Client: What chemical problem does this site on the HicB-like antitoxin domain protein pose for a nanobody?

Target: MRKKKISYKNRQLPVLIEKDEDGFYVVECPLFSGCYTQGKTLDEALKNIHEVIEICLKERENQKELKEYHPQELSFHTINLPDKLYA

Starting nanobody: QVQLVESGGGLAKPGGSLRLSCVATGTIFNIFLGGWYRQAPGKDRELVAEIFASGNTNYADSVKGRFTISRDDAKNAVYLQMSDLKSEDTAVYYCNIYAYMRGRRPYLLYEYWGQGTRVTVSS

Consultant: Its strands and helices mix hydrophobic side chains with charges and exposed backbone, so a binder must cover greasy surface while satisfying polar groups. The structures and outcomes here are all computed predictions, not measurements. Numbering is sequential along each chain, with no antibody scheme.

Client: The first step changes the binder's phenylalanine 52 to tyrosine, tyrosine 98 to methionine and leucine 109 to histidine. What happens?

Consultant: It scores far below the reference, meaning the best design so far. Originally, Phe52 rests against target Lys58 and Glu59, while Tyr98 and Leu109 cover target Ile55 and Val52. The variant has no reliable modelled placement, so the responsible substitution is unclear.

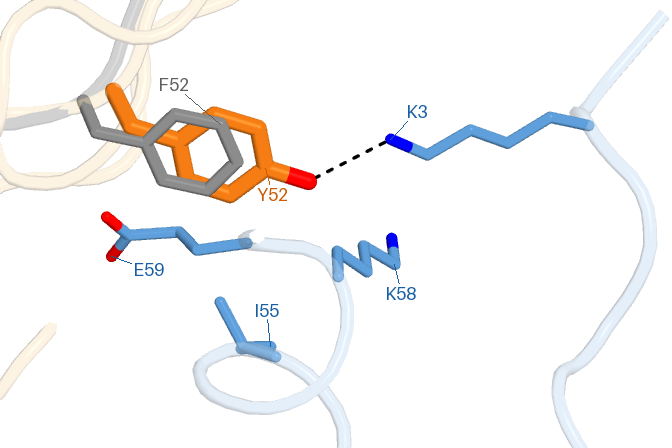
Phenylalanine 52 to tyrosine, with the old side chain gray, the new one orange and target residues, including Lys58 and Glu59, blue. The close-ups each come from a single predicted structure, whose polar contacts are dashed; some don't hold up in repeat predictions, and the text doesn't count them.

Client: And tyrosine 100 to arginine?

Consultant: A large predicted gain makes this the reference. Both side chains lie against target Tyr36 and hydrogen-bond to the backbone of Gly34 and Tyr36, so the contacts don't explain the difference. Arginine's flexible, donor-rich side chain may suit those backbone carbonyls better.

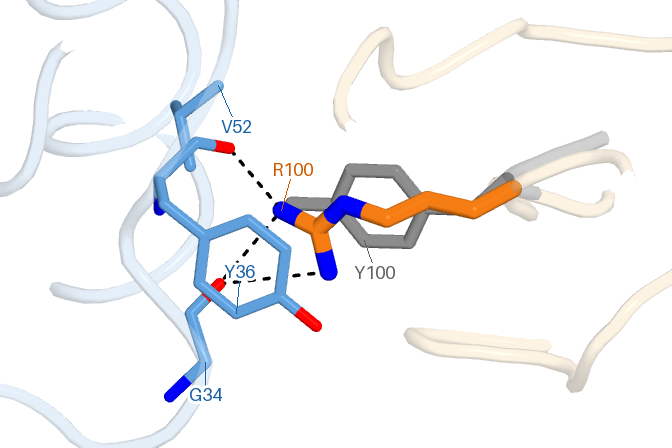
Tyrosine 100 to arginine, beside target Gly34 and Tyr36.

Client: Phenylalanine 52 to tyrosine, with tyrosine 107 to glutamate?

Consultant: That scores far below the reference. Tyr52 gains a hydrogen bond to the target's Lys58 backbone, while binder Asn58 loses its own. Glu107 still meets target Val26, Tyr36, Thr37 and Gln38, but without the backbone hydrogen bond to Gln38. New salt bridges from binder Arg105 to target Asp20 and Asp22 apparently don't compensate.

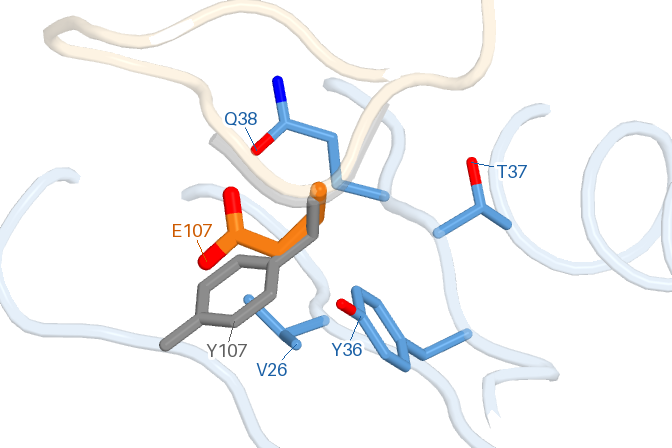
Tyrosine 107 to glutamate, beside target Val26, Tyr36 and Gln38.

Client: What about proline 106 to leucine and tyrosine 107 to leucine?

Consultant: The predicted loss is large. Position 106 gives up its glancing contact with target Gln38. Leu107 keeps tyrosine's neighbours, but its backbone hydrogen bond moves from target Gln38 to Thr37, suggesting a differently seated loop.

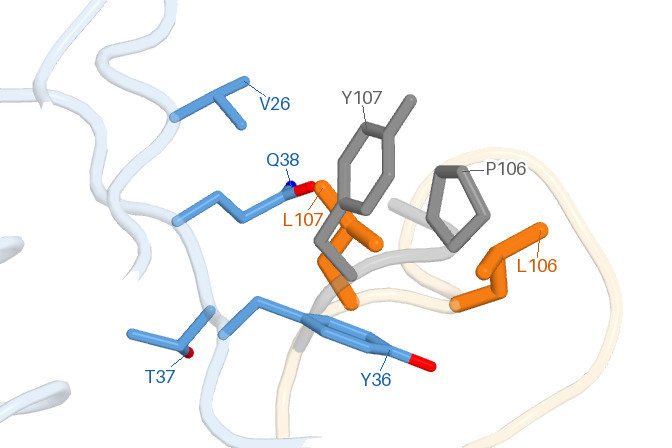
Proline 106 and tyrosine 107 to leucine, near target Thr37 and Gln38.

Client: Serine 54 to alanine, plus leucine 108 to proline?

Consultant: This falls far below the reference, with no dependable pose. Alanine lacks the hydroxyl Ser54 offers target Glu59. Leu108 only brushes target Thr37, Gln38 and Asn48, but proline could distort the binder's loop.

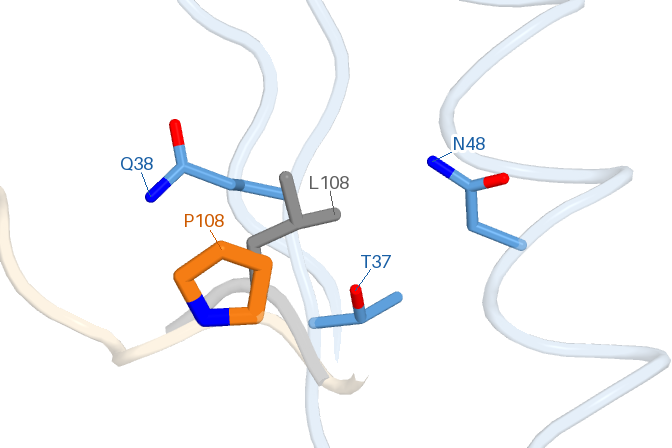
Leucine 108 to proline, near target Thr37, Gln38 and Asn48.

Client: How does tyrosine 107 to leucine fare alone?

Consultant: It scores below the reference. Its packing partners and backbone bond to target Gln38 persist, and binder Arg105 gains a salt bridge to target Glu44, so the ring itself may fit the strands better. The loss is smaller than in the earlier pair, suggesting that replacing Pro106 adds a cost there.

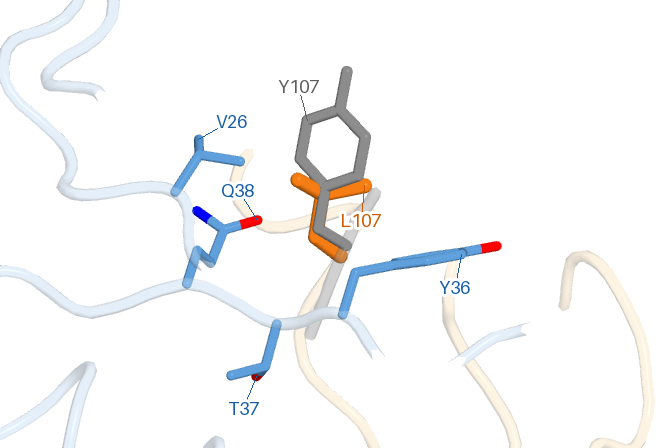
Tyrosine 107 to leucine, against target Val26, Tyr36 and Gln38.

Client: Phenylalanine 32 to aspartate, serine 54 to aspartate and proline 106 to asparagine?

Consultant: A large predicted loss, with uncertain placement. Phe32 normally covers target Gly34, Ile55 and Cys56, and Ser54 bonds to target Glu59. Carboxylates plausibly suit neither that nonpolar patch nor that acidic neighbour.

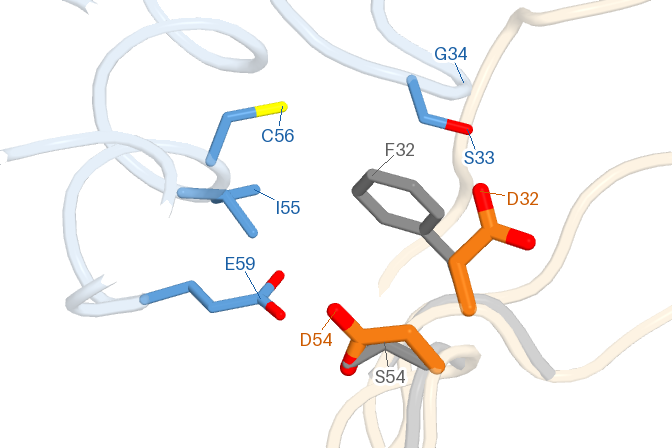
Phenylalanine 32 and serine 54 to aspartate, overlaid on the reference pose near target Ile55 and Glu59.

Client: Phenylalanine 32 to leucine, proline 106 to aspartate and leucine 108 to glycine?

Consultant: Together they score far below the reference, and no convincing complex emerges. Leucine keeps position 32 hydrophobic. Pro106 and Leu108 only graze the target, so any cost of replacing them might come from loosening the CDR3 loop.

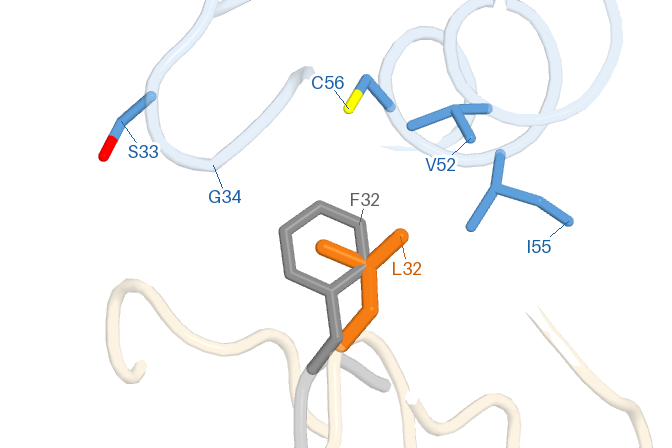
Phenylalanine 32 to leucine, near target Gly34, Ile55 and Cys56.

Client: What of phenylalanine 32 to histidine, leucine 33 to glutamine and tyrosine 107 to threonine?

Consultant: This step brings a large predicted loss. Leu33, which leans on target Lys58 in the reference, turns polar, while both aromatic packing residues shrink. Poorer hydrophobic coverage is plausible, but the pose is too uncertain to tell.

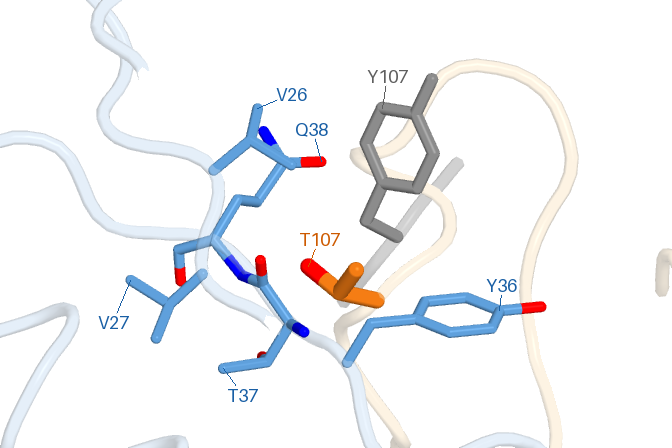
Tyrosine 107 to threonine, overlaid on the reference pose near target Val26 and Tyr36.

Client: Phenylalanine 32 to tyrosine, leucine 33 to phenylalanine and asparagine 58 to phenylalanine?

Consultant: It lands far below the reference. Tyr32 adds a hydrogen bond to the target's Ser33 backbone and Phe33 still meets target Lys58, but binder Phe58 loses asparagine's bond to that lysine's backbone. The pose shifts, breaking binder Glu50's salt bridge to Lys58 and Tyr107's bond to target Gln38, despite new salt bridges to target Asp20 and Asp22.

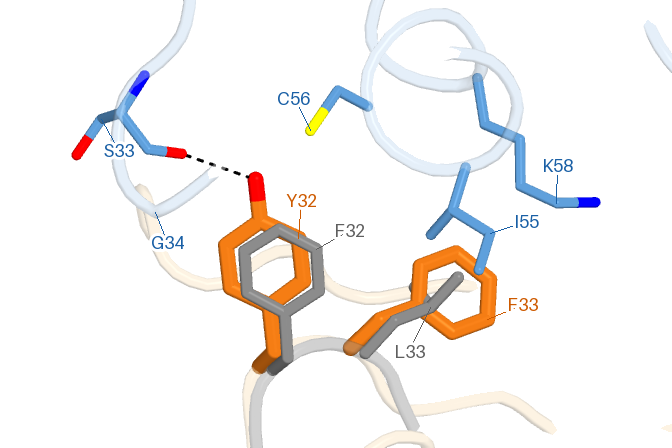
Phenylalanine 32 to tyrosine and leucine 33 to phenylalanine, near target Ser33, Ile55 and Lys58.

Client: Asparagine 56 to leucine, with arginine 100 to lysine?

Consultant: The prediction is a large loss, without a trustworthy pose. Leucine cannot reproduce Asn56's hydrogen bond to target Glu59. Lysine keeps the charge but lacks arginine's broad donor group for the target backbone. Either could matter.

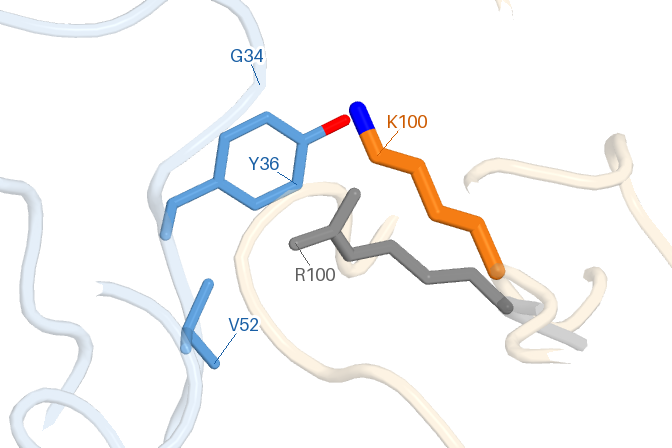
Arginine 100 to lysine, overlaid on the reference pose near target Gly34 and Tyr36.

Client: Glutamate 50 to aspartate, threonine 57 to asparagine and arginine 100 to glycine?

Consultant: This scores far below the reference and cannot be placed reliably. Glycine removes the side chain engaging target Gly34 and Tyr36, and the shorter Asp50 may not reach target Lys58. Thr57 has no consistent contact to lose.

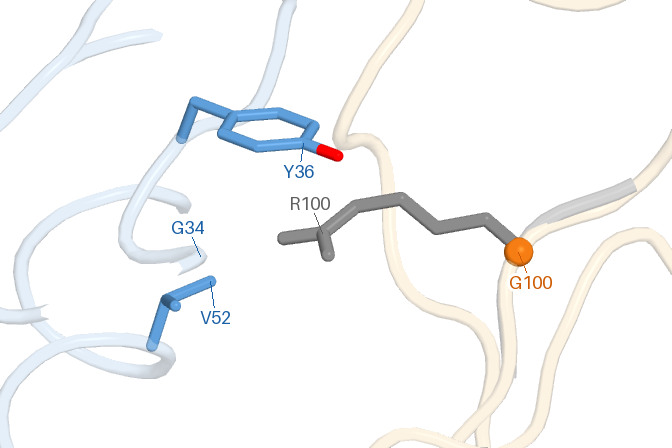
Arginine 100 to glycine, overlaid on the reference pose near target Gly34 and Tyr36.

Client: Phenylalanine 52 to tyrosine, tyrosine 98 to methionine and leucine 109 to valine?

Consultant: A large predicted loss follows, with the placement unresolved. All three original residues lie along the target's stretch from Val52 to Glu59. Keeping position 109 hydrophobic, unlike in the first step, doesn't rescue the combination.

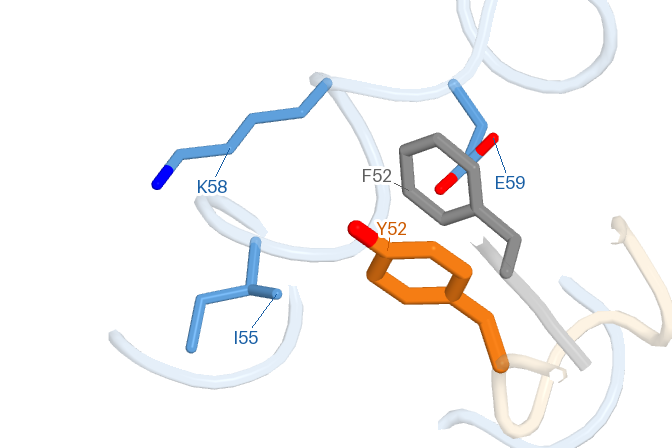
Phenylalanine 52 to tyrosine, beside target Ile55, Lys58 and Glu59.

Client: Phenylalanine 29 to serine and phenylalanine 32 to leucine?

Consultant: The pair scores above the reference and is carried forward with Arg100. Position 29 makes no lasting contact either way. Leu32 keeps target Gly34 but releases Ile55 and Cys56; binder Leu33 now covers Ile55, and Arg100 adds a hydrogen bond to target Tyr36. Smaller residues may let their neighbours settle, though neither substitution is isolated.

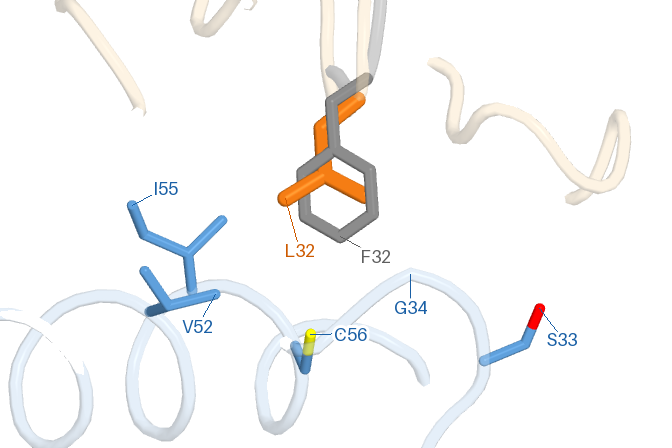
Phenylalanine 32 to leucine, beside target Gly34, Ile55 and Cys56.

Client: Arginine 100 to tyrosine and tyrosine 107 to arginine?

Consultant: The swap gives a large predicted loss. Tyr100 keeps the bonds to the target backbone but drops the extra one to Tyr36. Arg107 retains its neighbours and even adds a backbone bond with target Thr37, so contacts explain little of this.

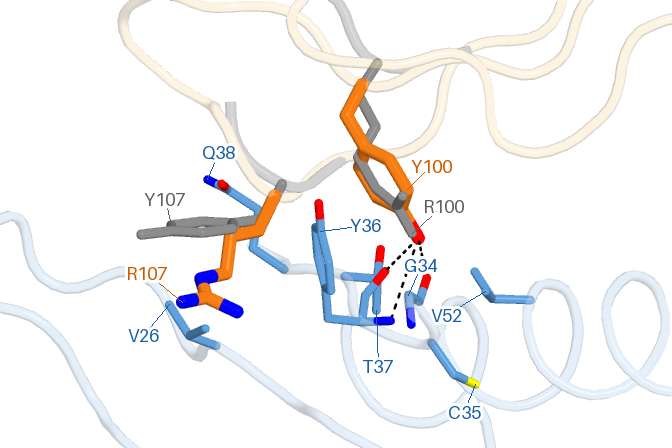
Arginine 100 to tyrosine and tyrosine 107 to arginine, along target Gly34 to Gln38.

Client: Tyrosine 107 to isoleucine?

Consultant: That alone scores far below the reference, leaving no credible pose. Tyrosine spreads over target Val26 and Tyr36 to Gln38, and a branched aliphatic group probably matches that surface poorly.

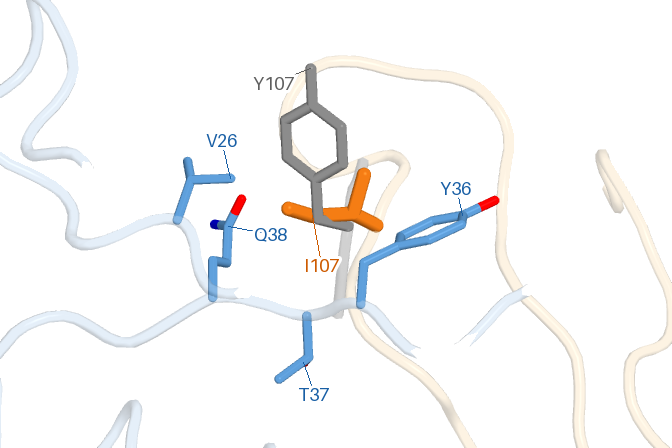
Tyrosine 107 to isoleucine, near target Val26, Tyr36 and Gln38.

Client: Asparagine 30 to methionine, arginine 104 to glutamate and arginine 105 to glutamine?

Consultant: A predicted gain, and all three enter the reference. Gln105 keeps arginine's packing against target Phe24 and Gln38 without putting positive charge beside target Lys40. Glu104 only skims Gln38, and Met30 loses a faint contact with target Tyr36. Reduced repulsion is a reasonable inference, but the credit belongs to the group.

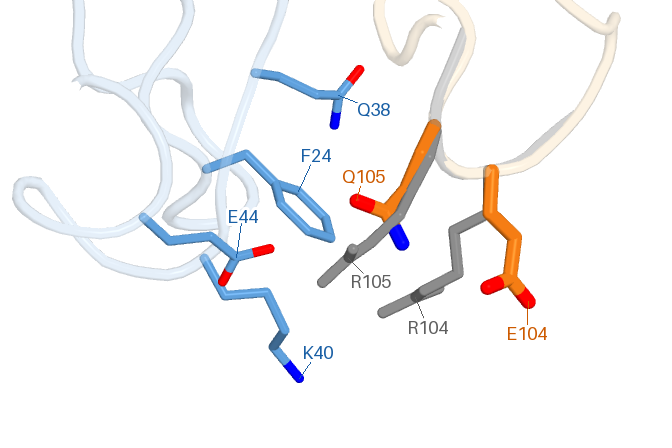
Arginine 104 to glutamate and arginine 105 to glutamine, near target Phe24, Gln38 and Lys40.

Client: Which design is best overall?

Consultant: This last reference, carrying Ser29, Met30, Leu32, Arg100, Glu104 and Gln105. It scores far above the start, with a confidently predicted interface.

Final sequence: QVQLVESGGGLAKPGGSLRLSCVATGTISMILLGGWYRQAPGKDRELVAEIFASGNTNYADSVKGRFTISRDDAKNAVYLQMSDLKSEDTAVYYCNIYARMRGEQPYLLYEYWGQGTRVTVSS

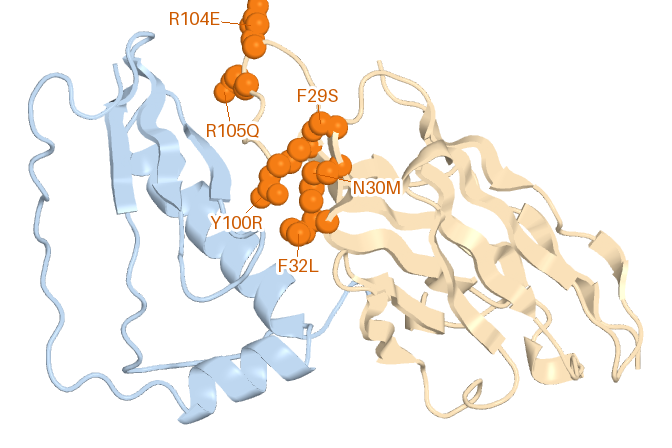
The final complex, with the target pale blue, the binder pale orange and substituted side chains as orange spheres.

Client: So what does this target want from a binder?

Consultant: Along the target's strands, the predictions favor arginine at binder position 100, bonding to the Gly34 and Tyr36 backbone, and tyrosine at 107, covering Val26 and Tyr36 to Gln38. Single substitutions support both.

The remaining evidence comes from combinations. It favors keeping binder Leu33, Tyr98 and Leu109 over target Ile55 and Val52, and binder Phe52 with polar Ser54, Asn56 and Asn58 around target Lys58 and Glu59. Leucine at 32, alongside Ser29, fits the best design, as does neutral glutamine at 105.

The predictions argue against replacing Tyr107 and, less directly, against polar residues at 32, removing hydrogen bonds to target Lys58 and Glu59, positive charge beside target Lys40, or disturbing the binder's loop at Pro106 and Leu108.